# Exploring a minibinder interface with a SpoIIAA-like protein

The target, a SpoIIAA-like protein from Thalassovita mediterranea: MLTVTKPQENRIDITLSGKIDATTMRQGLDDLLSLSEGITNGVMMYRIPDFAMPSFAAIGVEMTRLPALFGLLTKFDRCAVLTDAAWLKSAAEMKGSLFGGIDIKAFDLDQNEEAEAWLKA

The starting design, an 88-residue minibinder: HEEEEEGETEEERRRRKRRRKLRAILNANKENIKIAKALYKLVSEELENGEIPEEEAEEAKADLVIAIDLAEEAYDETEEELEEELAQ

A model of the two together, with the target as the first chain:
Amino acid sequence: MLTVTKPQENRIDITLSGKIDATTMRQGLDDLLSLSEGITNGVMMYRIPDFAMPSFAAIGVEMTRLPALFGLLTKFDRCAVLTDAAWLKSAAEMKGSLFGGIDIKAFDLDQNEEAEAWLKA
Amino acid sequence: HEEEEEGETEEERRRRKRRRKLRAILNANKENIKIAKALYKLVSEELENGEIPEEEAEEAKADLVIAIDLAEEAYDETEEELEEELAQ
């Protein structure tokens, strides 16, 4: 499951749960790009309750969207990543440090209030 | 985490943040090209080893070729944008 919503102006919420195929990846990433139009100084909440590696076809779709997705760096200031997977938390924080364009912070899945507070800080 | 320089105007801070984001986009696209090439090789190996279906492998490889082309185009476009930003 890959769900992308815009619950309020300048806020995007993403939930990624389980293995996704090429069709689901395509729809979710295109929704992300469409919903992000016009956003400035946005924030993102990215929940990963159950990570599974996408199919190779889905990874291919993702790779074709990455240049446009990197353009989103100009639209967002902060991204909270909620997951209980220690390796995902480390990867997300390392990526944020390396890019320097967006602040990325990891939280446990049960830390919704902490993540919300950090996004507004 | 961006640090504010003393004496910097709000406009100068915004321009510095934009340059940083443009550089991040450049680096991301450059890295994406490397990753796409590595994935192409990995998909080919998985197909040869019988670990994935031929249809999925061919679909993934076709998309990875497209992804490399798109990343190269985005890199060039972002490089031009950064040059314009630096030139004022």

The site was a largely helical, hydrophobic stretch of the target running from Phe56 through Met63 and Phe70 to Thr74, with Phe99 and Gly100 nearby. The binder laid two helices against it. Every structure and binding outcome below was computed, not measured.

## 1. K21E + A36L

Predicted binding was far weaker than for the starting design. The binder's Lys21 had hydrogen-bonded to the backbone of target Leu73, while Ala36 grazed Met63. The variant could not be placed reliably, leaving it unclear whether the charge reversal or the added bulk was responsible.

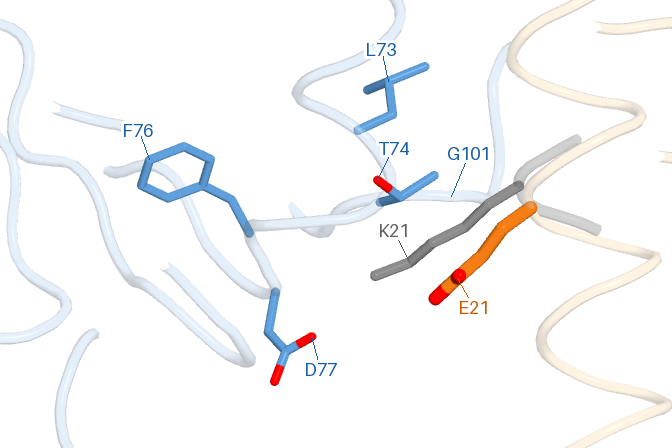
K21E overlaid on the earlier design's pose, with the old side chain gray, the new one orange, and target residues including Leu73, Thr74 and Asp77 blue. Here and below, any dashes link polar atoms that lie close in one sampled model; the description keeps to bonds found in a majority of the models.

## 2. I35W + A74G

This variant underperformed in silico. The binder's Ile35 had rested against target Met63, which the larger tryptophan only brushed. Gly74 lost alanine's faint contact with target Pro67, and glycine may also have loosened the second helix.

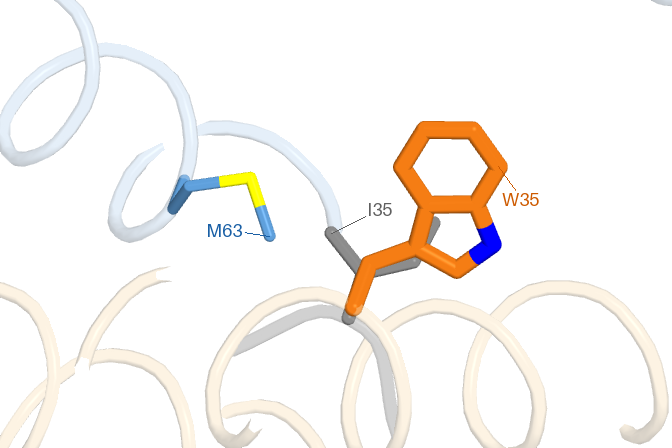
I35W beside target Met63.

## 3. L64F + A74S

Predicted binding improved, making this the best design so far. The binder's Leu64 had leaned on target Met63, whereas phenylalanine also covered Ile59 and Gly60. A flat ring plausibly suits the space that a glycine leaves on a helix surface.

Ser74 sat more firmly against target Pro67 than alanine had, and binder Glu59 gained a salt bridge to target Arg26. Either mutation could have contributed, and both were carried forward.

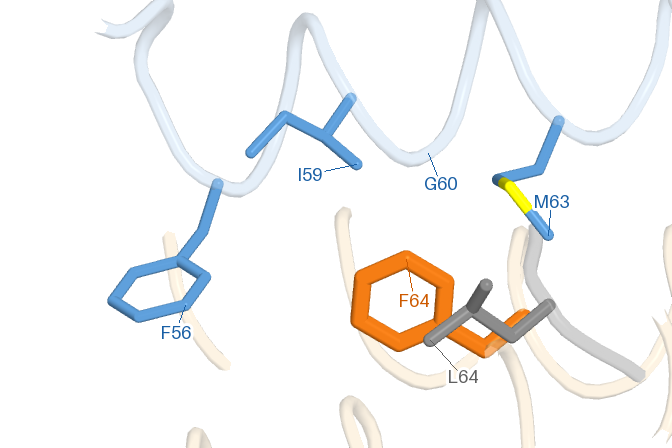
L64F with target Phe56, Ile59, Gly60 and Met63.

## 4. I25V + V43L

The pair made a much poorer predicted binder. Binder position 25 still met target Phe70 and Leu73, and position 43 still met Phe56. Binder Glu59 lost its hold on Arg26 and Ala57, but the contacts at the mutated positions did not explain so large a drop.

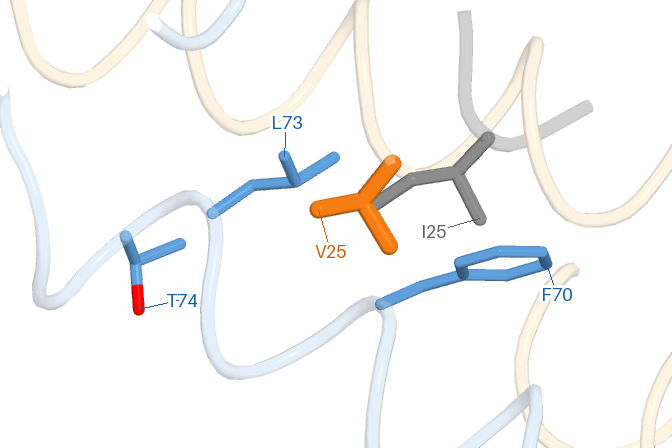
I25V near target Phe70, Leu73 and Thr74.

## 5. E2N + A28L

Predicted binding was reduced. The binder's Leu28 lay against target Phe70 and Phe99 just as alanine had, so its extra bulk found no new partner. Asn2 lost glutamate's fleeting contacts around target Gly100, and the salt bridge to target Arg26 disappeared.

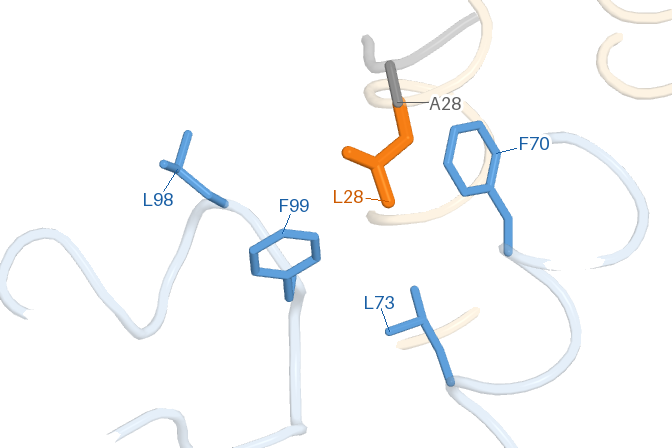
A28L among target Phe70, Leu73, Leu98 and Phe99.

## 6. E46K + A71S

This was a poorer predicted binder than the best design so far. Binder Lys46 kept glutamate's contact with target Phe56, and Ser71, like alanine, only skimmed Pro67. Elsewhere, binder Ser74 came away from Pro67, and Asn32 traded packing against Met63 for a hydrogen bond to its backbone. These shifts offered no clear cause.

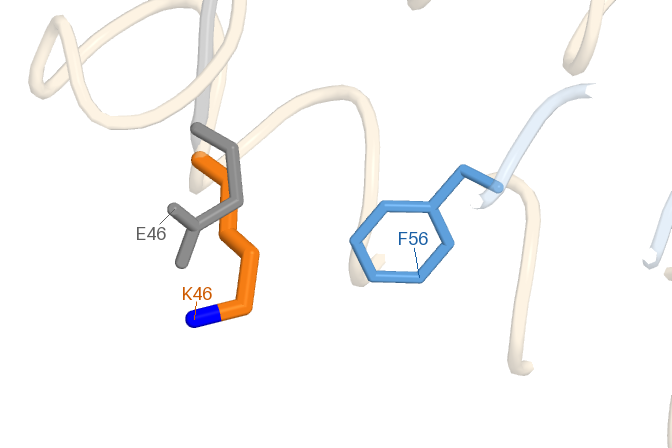
E46K next to target Phe56.

## 7. E2Q + K21R

The variant outperformed in silico and became the best design so far, with both mutations retained. The binder's Lys21 had hydrogen-bonded to the backbone of target Leu73 and touched Gly100 and Gly101. Arginine instead lay along Leu73 and Thr74, while neighboring binder Arg20 gained a hydrogen bond to the backbone of target Ser97.

Gln2 made no lasting contact where glutamate had made only faint ones. That suggests the long, flat-tipped arginine mattered more, although it was not tested alone.

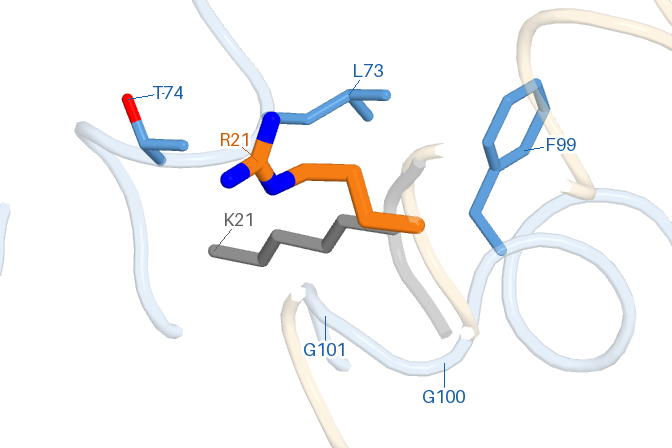
K21R with target Leu73, Thr74, Phe99, Gly100 and Gly101.

## 8. A24L + S74L

Predicted binding was weaker. Binder Leu24 met target Phe99 as alanine had, and Leu74 extended serine's Pro67 contact to Phe70. However, binder Arg20 lost its hydrogen bond to Ser97, so the larger side chains may have nudged the helices out of position.

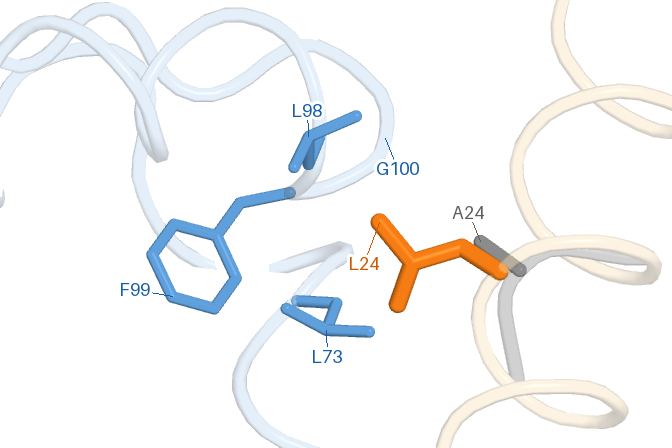
A24L near target Leu73, Leu98, Phe99 and Gly100.

## 9. R21K + A36K

Predicted binding fell sharply, and no dependable binding mode emerged. The binder's Arg21 had lain along target Leu73 and Thr74, with Ala36 nestled against Met63. Earlier designs had docked with Lys21, so the likelier problem was a long, charged side chain at position 36, facing a hydrophobic methionine.

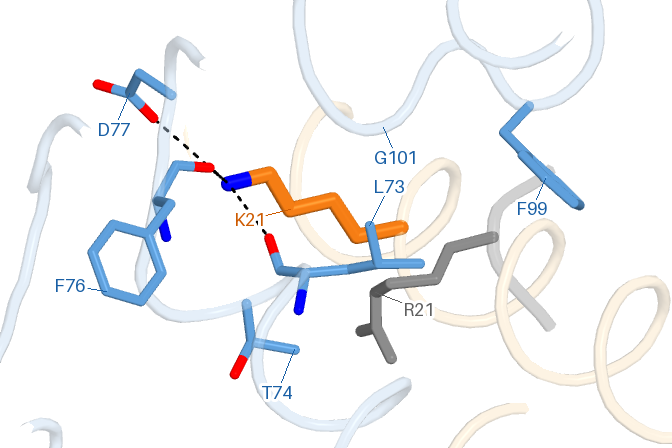
R21K with target residues including Leu73, Thr74 and Asp77.

## 10. A36L + E46V

This variant underperformed badly in silico. Binder Ala36 and Glu46 had contacted target Met63 and Phe56, respectively, but the new complex was too uncertain to interpret. Every enlargement of Ala36 had now coincided with such a result, suggesting little room there, though each came with another mutation.

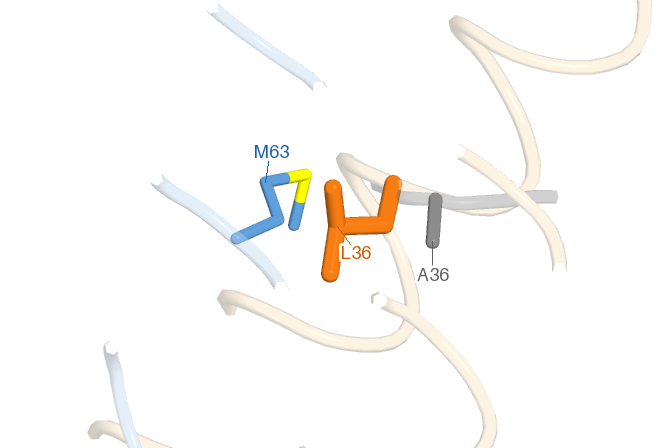
A36L beside target Met63, with the variant superimposed on the earlier design's pose.

## 11. N32M + I52F

Predicted binding was much weaker. Binder Asn32 had touched target Leu66, and methionine additionally reached Met63, Pro67 and Phe70. Phe52 kept isoleucine's contact with target Phe56.

Binder Arg21 even gained a salt bridge to target Asp77, but the Arg20–Ser97, Ala36–Met63 and Glu46–Phe56 binder–target contacts vanished. Richer local packing may have come at the expense of the overall fit.

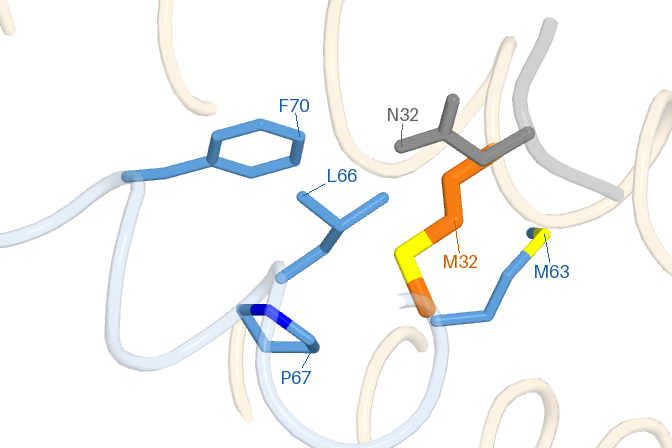
N32M among target Met63, Leu66, Pro67 and Phe70.

## 12. N32R + A67R

The result was a far poorer predicted binder, with no trustworthy placement on the target. Binder Asn32 had met target Leu66, and Ala67 had sat against Met63 and Thr64. Arginines were probably too large, and too costly to bury, in this mostly nonpolar center.

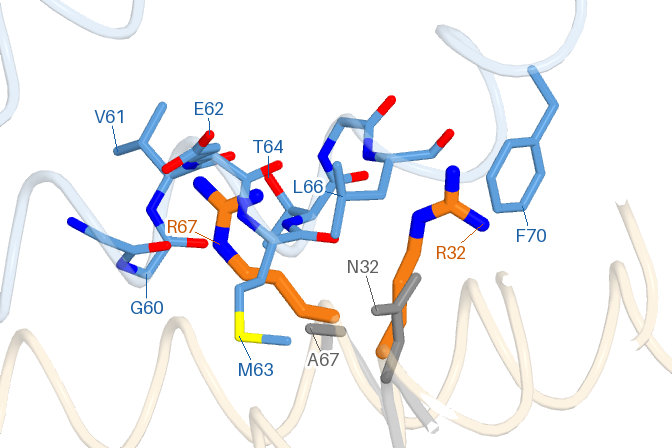
N32R + A67R laid onto the earlier design's pose, with target residues including Met63, Thr64 and Leu66.

## 13. A60E + D63A

Predicted binding was greatly reduced. Binder Glu60 added target Ala57 to alanine's Phe56 contact, while Ala63 kept aspartate's contact with Gly60 but lost Thr64. Binder Ile52 slipped off target Phe56, and Glu56 lost its hydrogen bond to that residue's backbone. A larger, charged group beside the ring may have disrupted this cluster.

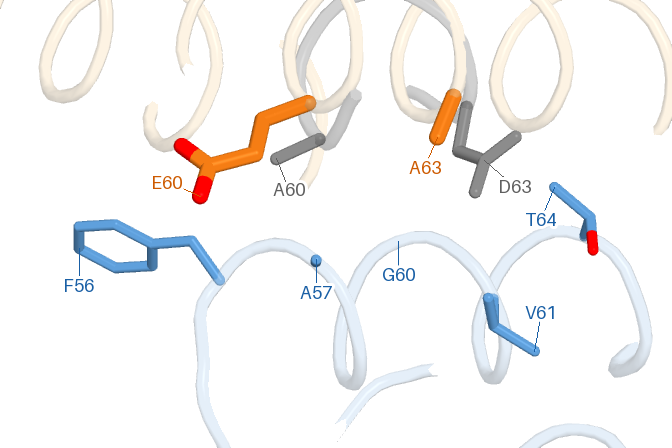
A60E + D63A with target Phe56, Ala57, Gly60, Val61 and Thr64.

## 14. E59W + F64L

This pair underperformed in silico. Binder Trp59 could not form glutamate's salt bridge with target Arg26 and only grazed Ala57. Leu64 still met target Gly60 and Met63 but fell short of Ile59. Both interactions had appeared in variant 3, and either loss could explain the decline.

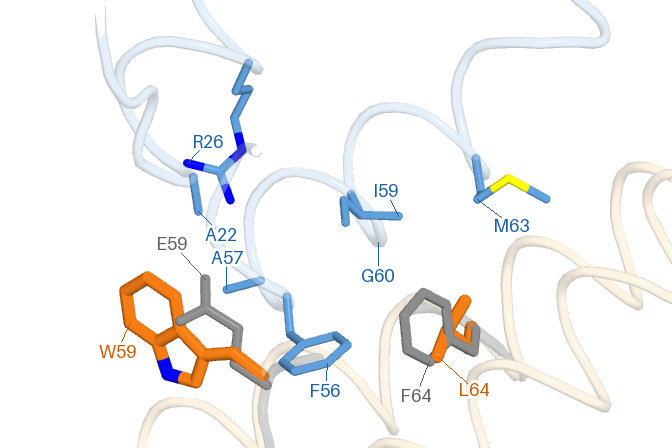
E59W + F64L with target residues including Arg26, Ala57, Ile59, Gly60 and Met63.

## 15. R20A + F64Q

Predicted binding weakened. Binder Ala20 gave up arginine's hydrogen bond to target Ser97 and its contact with Gly100. Polar Gln64 only brushed target Ile59, Gly60 and Met63, consistent with that patch preferring a broad hydrophobic ring.

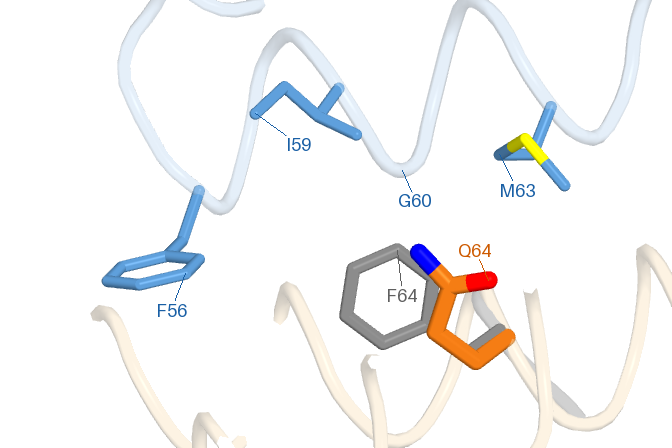
F64Q near target Phe56, Ile59, Gly60 and Met63.

## 16. L42N + A71I

The variant was a poorer predicted binder. Binder Ile71 pressed against target Pro67, which alanine had hardly reached, but Asn42 lost leucine's contact with target Phe56. Although binder Leu39 now met that ring, replacing one of its hydrophobic neighbors with an amide probably outweighed the gains.

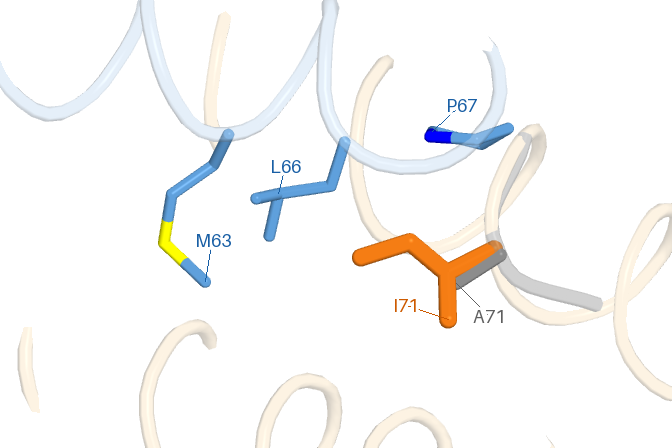
A71I with target Met63, Leu66 and Pro67.

## The resulting design

Variant 7 was the best overall, carrying E2Q + K21R + L64F + A74S. Its predicted binding was far stronger than the starting design's, and its interface was modelled with confidence.

Its sequence: HQEEEEGETEEERRRRKRRRRLRAILNANKENIKIAKALYKLVSEELENGEIPEEEAEEAKADFVIAIDLAEESYDETEEELEEELAQ

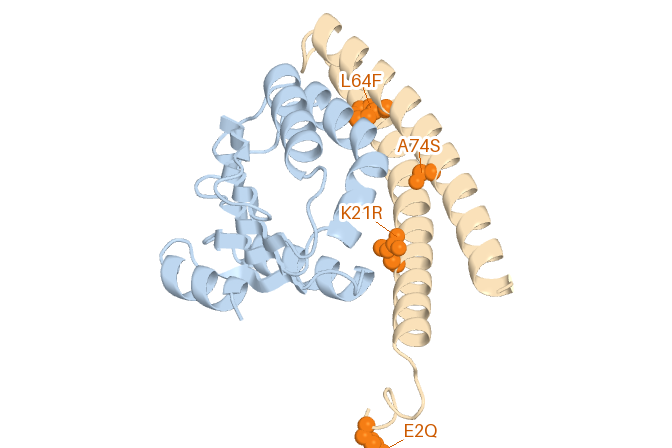
The whole final complex, with the target pale blue, the binder pale orange, and side chains that differ from the start as orange spheres.

## What this target wants from a binder

Because mutations came in pairs, single-position preferences remain inferences. The predictions favor an aromatic ring at binder position 64, over target Ile59, Gly60 and Met63. They also favor hydrophobic cover for target Phe56 from binder Leu42, Val43 and Ile52, with Ile25 against target Phe70 and Leu73 and Ile35 against Met63.

At the edges, they favor long, charged binder side chains: Arg20 reaching the target's Ser97 backbone, Arg21 along Leu73 and Thr74, and Glu59 opposite Arg26.

Where the helices approach the target closely, the predictions favor compact binder residues: alanine at 24, 28, 36, 60 and 67, asparagine at 32 and serine at 74. Added bulk or charge there is best avoided, especially facing target Met63, as are polar replacements for the hydrophobic anchors.